# Nanobody variants against a winged helix-turn helix protein

A tryptophan on a helix, with two glycines close by, marks the binding site on this target, a winged helix-turn helix domain-containing protein from Pseudomonadota. All structures and binding effects here are predicted rather than measured.

Target sequence: MNTRLHLARARRAWPILVRAAARRSPLTYGELTAKMGLHWRAAGWFLGVIQRHCAASGEPRLQAFAVNKQTRRPGKGYAGKRGARAHEKELDRVRAHRWSKKAPF

Starting nanobody: EVQLVESGGGLVQPGRSLTLSCAASGFTFSSYAMGWYRQAPGKQRELVAAIAFDATEYADSVKGRFTISRDNAKNSIYLQMNSLRPEDTALYYCARLGLGPDWRADVWGQGTQVTVSS

The two are predicted to dock like this:
């Protein structure tokens, strides 16, 4: 398991998601990975790192700003509630939170 | 209070299939990466399969034969083991993976024995 790679990718994805939150514009998994020069299959591991960090720190789920292209909601691996109303509430929590631009891990 | 409880091990003939289950309790299951490890007699414990978010990873020796999956609603992970071979004989452990640089397992189950023999 290549944990150093997944941590490095999560660090790169973090400021991208923080900017998406500031612009109130979620990214699809494809858009996020494309900004990083990665195949879309890479997102699960590094989003897993972000997801675990936010849970441990008690922060909102920053990964809520990465969504499926068709549904515009988080996919199966997302730890939060996946219904549209619950997702919108979480997007609001993420928008209201003051984020470090640099990943805290 | 954090617990992982494996089940589904047993004695099976080569070429047969087996499904392992692991029930988790005492923590926010859906936020953690999880894995299956195994330890054969006289060998070090090795990662068999891991799952984080919706991404999976497998040891080369089990690719194409084993499938890890998770059900966050049931706080469970599974290992579907097909085309079993004698070298798959081991004590299989469910593990919760930590956030450290090496994603070390930080909680272990007691293990469930899988024995593949004629």
């Amino acid at each position: 398991m290549n944990t150093r790679l997944h941590l490095a990718r999560a660090r790169r994805a973090w400021p991208i998601l923080v900017r998406a939150a500031a612009r109130r514009s979620p990214l699809t998994y494809g858009e996020l990975t494309a900004k990083m020069g990665l195949h879309w299959r890479a997102a699960g591991w590094f989003l897993g790192v972000i997801q675990r960090h936010c849970a441990a720190s008690g922060e909102p789920r920053l990964q809520a700003f990465a969504v499926n292209k068709q549904t515009r909601r988080p996919g199966k691996g997302y730890a939060g509630k996946r219904g549209a109303r619950a997702h919108e509430k979480e997007l609001d929590r993420v928008r209201a939170h003051r984020w470090s631009k640099k990943a805290p891990f | 209070e954090v617990q992982l409880v494996e089940s589904g091990g047993g004695l099976v003939q080569p070429g047969r299939s087996l499904t392992l289950s692991c029930a988790a309790s005492g923590f926010t299951f859906s936020s953690y990466a999880m894995g299956w490890y195994r330890q054969a007699p006289g060998k070090q414990r090795e990662l068999v399969a891991a799952i984080a978010f919706d991404a999976t990873e497998y040891a080369d020796s089990v690719k194409g034969r084993f499938t890890i999956s998770r059900d966050n609603a049931k706080n469970s992970i599974y290992l579907q083991m097909n085309s079993l071979r004698p070298e798959d004989t081991a004590l299989y452990y469910c593990a919760r993976l930590g956030l450290g640089p090496d994603w070390r397992a930080d909680v272990w189950g007691q293990g469930t024995q899988v024995t593949v023999s004629s």

Numbering is sequential along each chain and follows no antibody scheme. At the start, that tryptophan, target W45, is surrounded by binder A50, A52, A55 and E57 from CDR2 and W103 from CDR3. Binder F53 lies in a neighboring pocket formed by target Y29, G44, L47, G48, Q51, G77 and Y78, while CDR1 meets target Q51, R52 and A79. Each round mutates the baseline, meaning the best design so far.

Round 1. T56G, in CDR2, is far superior by the score and becomes the baseline. Both threonine and glycine only graze target W45, but hydrogen bonds appear elsewhere: binder S31 to target R52, the binder A55 backbone to target W45, and binder E57 to the target N2 backbone. Glycine's backbone freedom may let the loop settle more favorably.

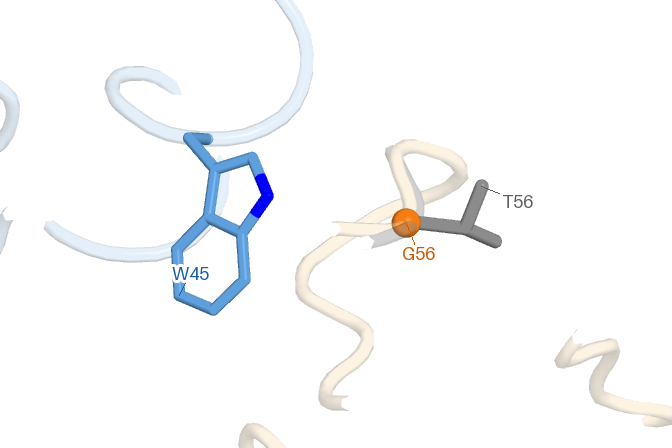
T56G beside target W45, with the old side chain in gray, the new in orange and the target in blue. Only one of the repeated predictions is pictured each time, with dashes for its possible hydrogen bonds; a bond that most other predictions lack is treated as absent in the text.

Round 2. With A55F/W103I, in CDR2 and CDR3, computed binding goes down sharply. In the baseline, binder A55 rests on target G44 and W45, and binder W103 covers target M1, T3, W45 and V49. The variant cannot be placed reliably, so its contacts are unknown, and the two mutations' effects cannot be separated.

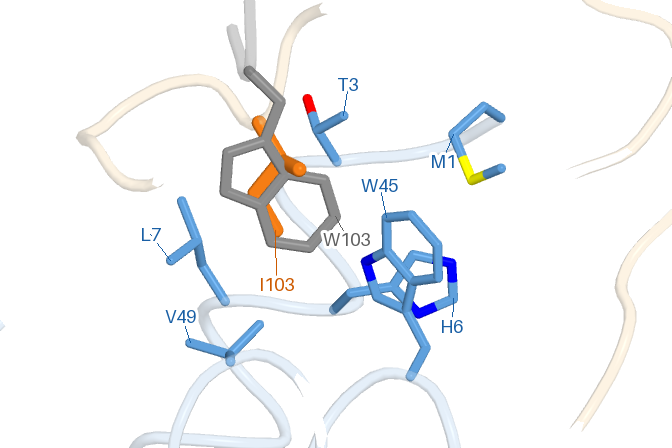
W103I with target M1, T3, W45 and V49.

Round 3. S31I, in CDR1, proves far inferior by the score. Serine's hydrogen bond to target R52 gives way to a nonpolar contact with target A55. The arginine gains contacts with binder G98 and W103 but stops lying against binder Y32, suggesting that a small polar neighbor suits it better.

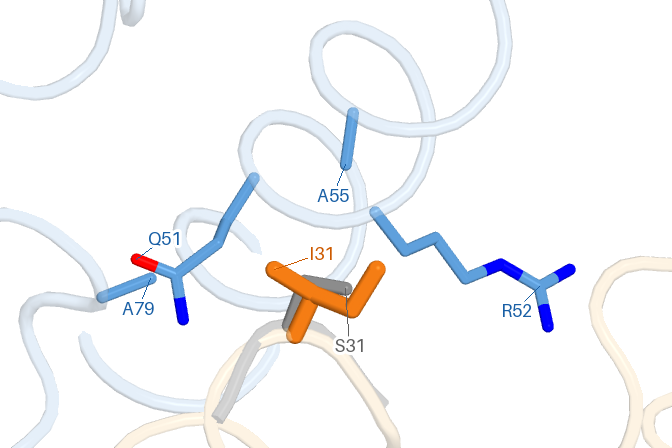
S31I among target Q51, R52, A55 and A79.

Round 4. D54T, in CDR2, sends computed binding far down. Aspartate only skims target G44 and G77, whereas the variant forms backbone hydrogen bonds to G44 from binder positions 53, 54 and 55. Binder A55 also loses its packing against target W45, so the added bonds may reflect a less favorable loop shape.

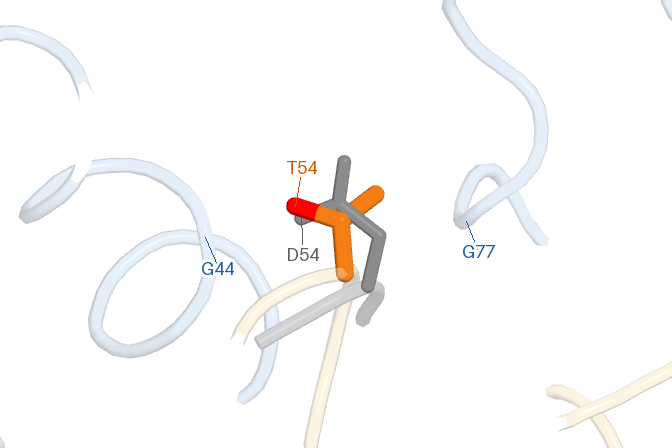
D54T near target G44 and G77.

Round 5. The pair S30I/A55I, in CDR1 and CDR2, is far inferior by the score. Binder I30 spreads over target G77, Y78 and A79 but lacks serine's hydrogen bond to the A79 backbone. Binder I55 keeps target W45 and leaves G44. Binder S31, F53 and E57 lose contacts too, and this round alone cannot apportion the cost.

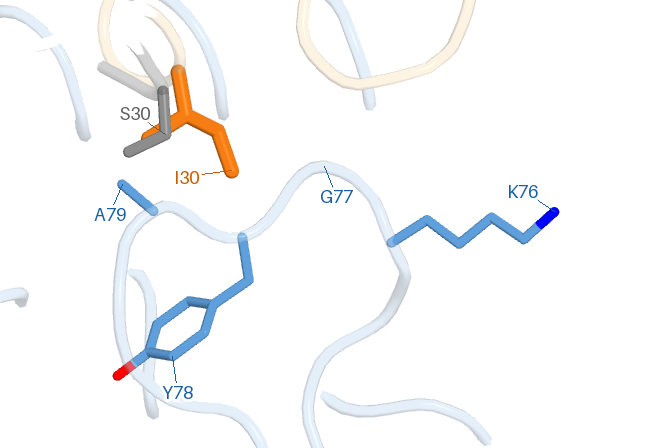
S30I beside target K76, G77, Y78 and A79.

Round 6. For A50I/A52F, both in CDR2, computed binding goes down steeply. Both alanines sit against target W45. Their replacements keep that contact, with I50 also reaching target M1 and F52 reaching target G48 and V49. Hydrogen bonds from binder S30, S31 and A55 disappear, as though the combined bulk shifts an already close fit.

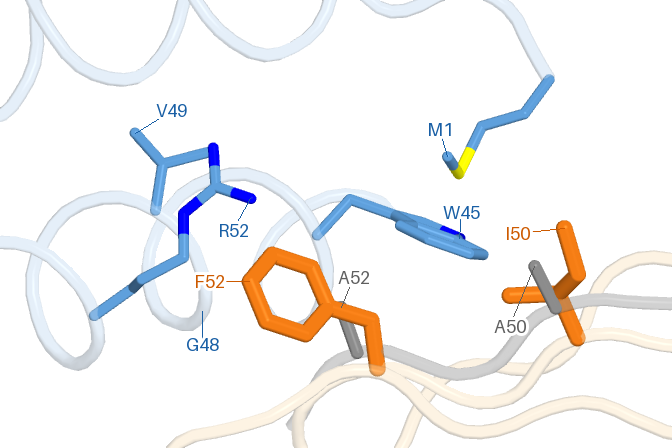
A50I/A52F with target M1, W45, G48, V49 and R52.

Round 7. G56A, in CDR2, is far inferior by the score, so glycine stays. Alanine likewise hardly meets target W45, but the hydrogen bonds that binder S31 and A55 gain in round 1 vanish. With threonine also disfavored, the loop probably needs a conformation that even a methyl group hinders.

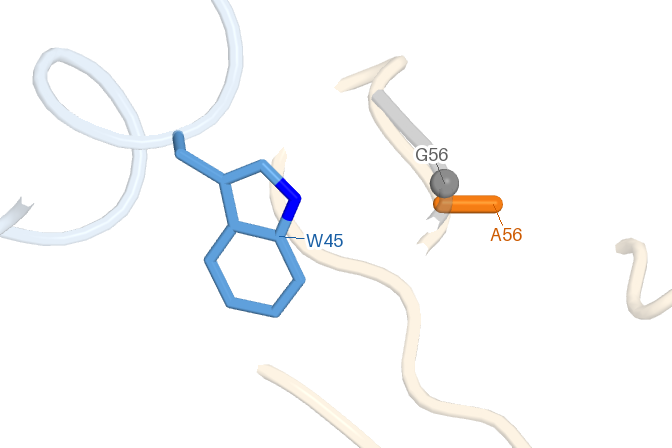
G56A beside target W45.

Round 8. A55I alone leaves computed binding about level, and the baseline keeps alanine. Isoleucine preserves the packing against target G44 and W45 and the backbone hydrogen bond to W45, although binder F53 and E57 give up contacts. This tolerance points to S30I, or the combination, as the trouble in round 5.

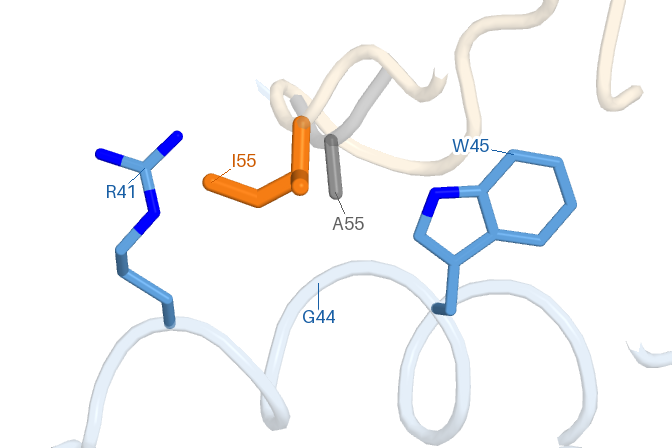
A55I with target R41, G44 and W45.

Round 9. With D102K, in CDR3, computed binding goes up, and the variant becomes the baseline. Aspartate just brushes target T3, and lysine just brushes target M1 and T3. Reversing the charge could affect the loop or longer-range electrostatics, but the contacts do not explain the gain.

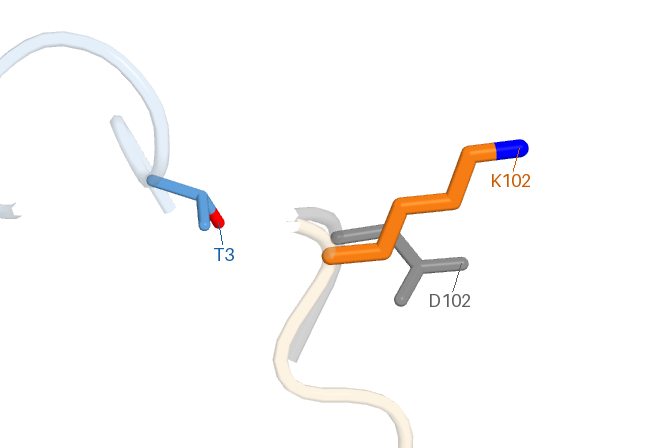
D102K near target T3.

Round 10. F53P, in CDR2, is far inferior by the score. Phenylalanine fills the pocket between the target's G44–Q51 helical stretch and its loop at G77 and Y78, while the proline variant has no dependable placement. Proline removes the aromatic ring and constrains the backbone, and either change could matter.

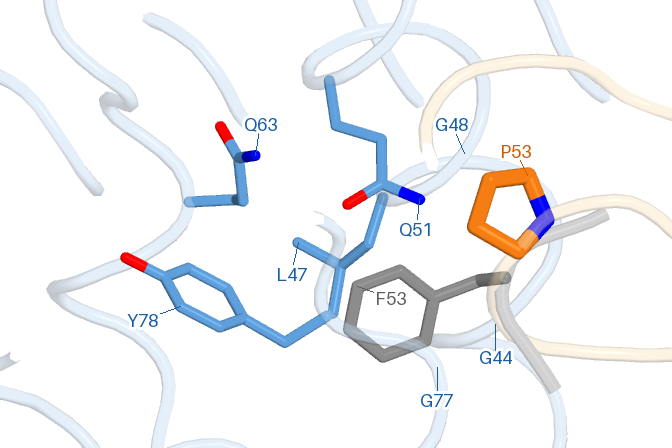
F53P laid onto the earlier design's pose, with target G44, L47, G48, Q51 and Y78.

Round 11. A55N, in CDR2, takes computed binding a long way down. Asparagine retains alanine's contacts with target G44 and W45 and adds a hydrogen bond to the target R41 backbone, so contacts alone do not account for the drop. Since alanine and isoleucine both serve, partly burying a polar amide may cost more than the bond returns.

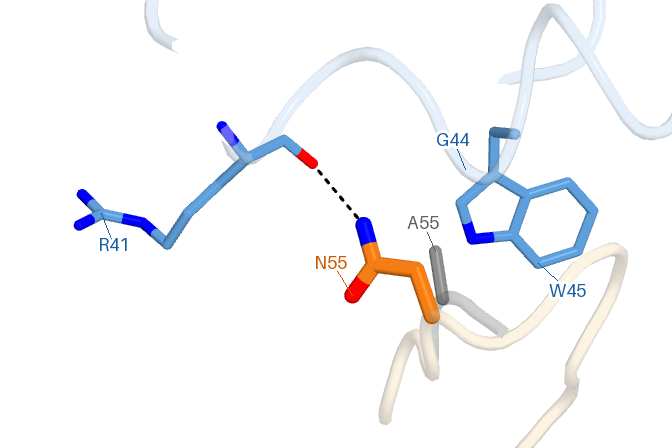
A55N with target R41, G44 and W45.

Round 12. L97I, in CDR3, is inferior by the score. Leucine leans on target M1, whereas isoleucine only grazes target R52. Binder A33 and L99 gain packing around that arginine, while binder S30, S31 and Y32 lose contacts with target Q51 or R52. Branching nearer the backbone may reposition the loops.

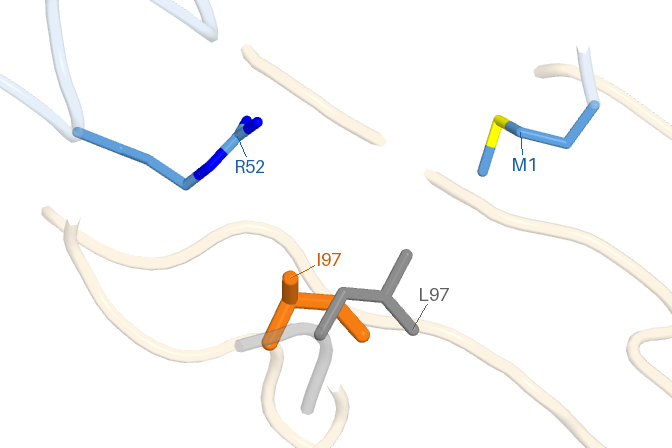
L97I with target M1 and R52.

Round 13. F53Y/W103I, in CDR2 and CDR3, is superior by the score, and both mutations enter the baseline. Tyrosine keeps phenylalanine's pocket contacts and adds a hydrogen bond to target Y29. Isoleucine holds target M1 and T3 but gives up W45 and V49, while binder L99 picks up V49. The new hydroxyl is a plausible contributor, though neither mutation is tested alone.

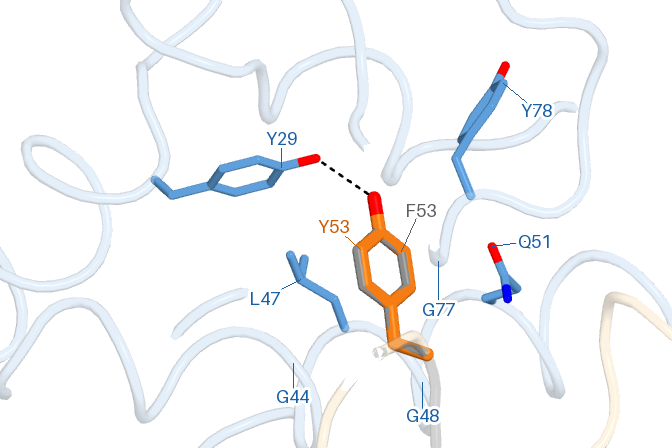
F53Y among target Y29, G44, L47, G48, Q51, G77 and Y78.

Round 14. After Y53K, in CDR2, computed binding goes down heavily. Tyrosine fills the pocket and bonds to target Y29, but the lysine variant yields no trustworthy pose. As with proline, the likely problem is the missing flat ring, here perhaps compounded by the cost of burying a charge.

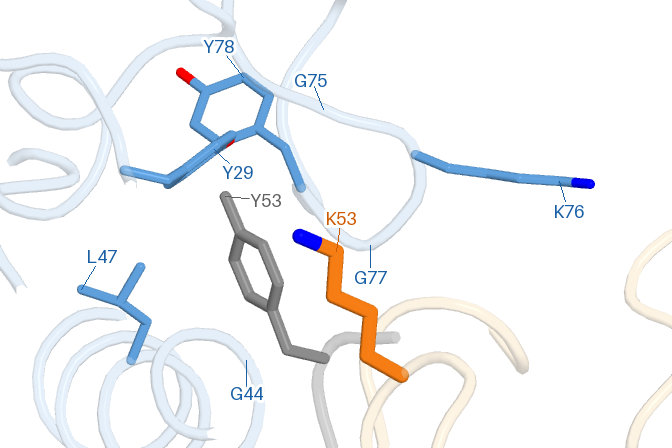
Y53K with target Y29, G44, L47, G77 and Y78.

Round 15. S30F, in CDR1, comes out far inferior by the score. Phenylalanine still touches target A79, but the hydrogen bonds to target Q51 and A79 are gone. Binder S31 and Y32 lose contacts with target R52, and binder Y53 loses its bond to target Y29. The ring appears too large for this edge of the site.

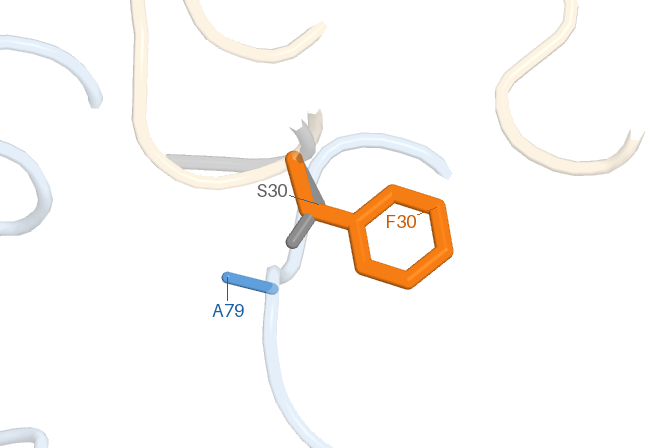
S30F beside target A79.

Round 16. With S30I on its own, computed binding goes down. Isoleucine keeps the backbone hydrogen bond to target Q51 and adds packing against target Y78, but has no hydroxyl for the target A79 backbone. Every replacement tried here loses that bond, which suggests that extra nonpolar contact is a poor substitute.

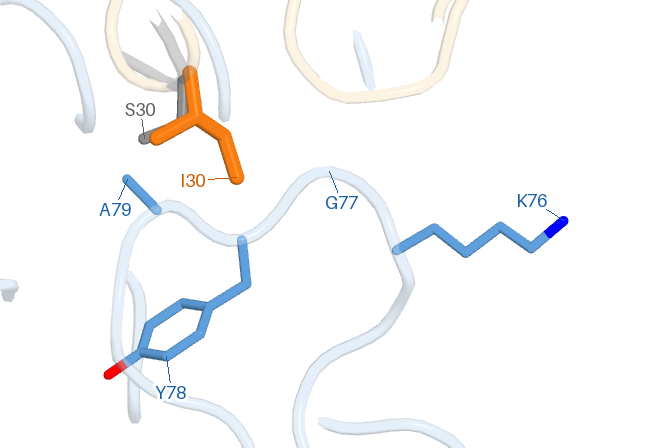
S30I with target K76, G77, Y78 and A79.

Round 17. I51L, in CDR2, is far inferior by the score, and the baseline stands. Both isomers make only marginal contact with target W45, so the interface offers no explanation. Isoleucine may support the loop from within the nanobody.

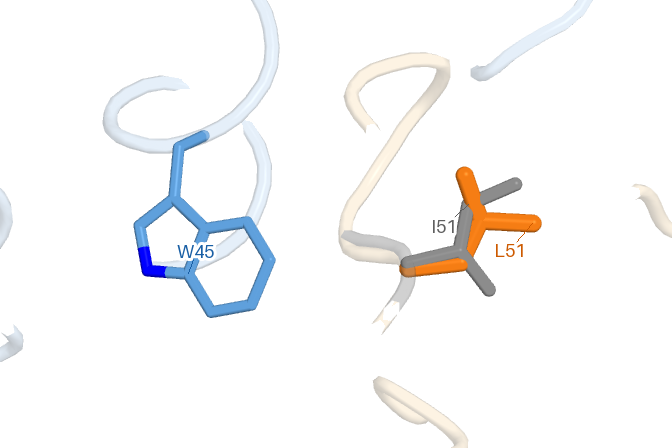
I51L near target W45.

The best design is the round 13 variant, F53Y/T56G/D102K/W103I. It is far superior to the start by the score, and its interface is predicted with confidence.

Final nanobody: EVQLVESGGGLVQPGRSLTLSCAASGFTFSSYAMGWYRQAPGKQRELVAAIAYDAGEYADSVKGRFTISRDNAKNSIYLQMNSLRPEDTALYYCARLGLGPKIRADVWGQGTQVTVSS

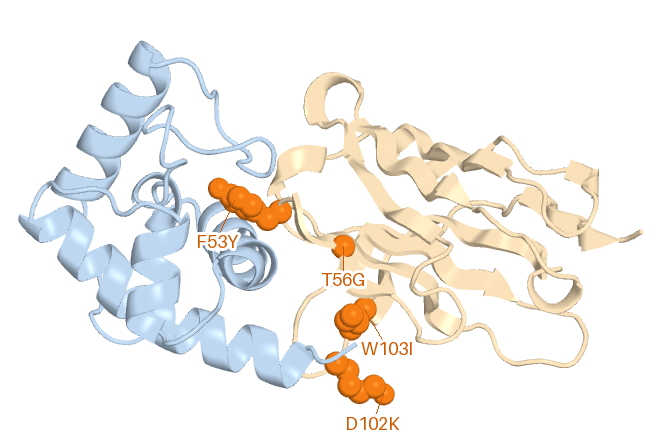
The final complex, with the target in pale blue, the binder in pale orange and side chains that differ from the start as orange spheres.

Against this target, the predictions favor an interface built around CDR2. Binder position 53 needs an aromatic ring in the pocket beside target G44 and G48, where tyrosine can also bond to target Y29; proline and lysine fare badly. Around target W45, the favored arrangement is alanine at binder positions 50 and 52, alanine or isoleucine at 55, and glycine at 56, with E57 reaching target H6.

In CDR1, the predictions prefer serines at 30 and 31, which join Y32 in hydrogen bonding to target Q51, R52 and A79. In CDR3, nonpolar L99 covers target W45 and V49, I103 covers target M1 and T3, and lysine is preferred to aspartate at 102. The changes to avoid are bulky nonpolar residues at 30 or 31, enlarging 50 and 52 together, and asparagine at 55. Binder I51, D54 and L97 are best left alone, since even modest changes at these lightly contacting positions lower predicted binding.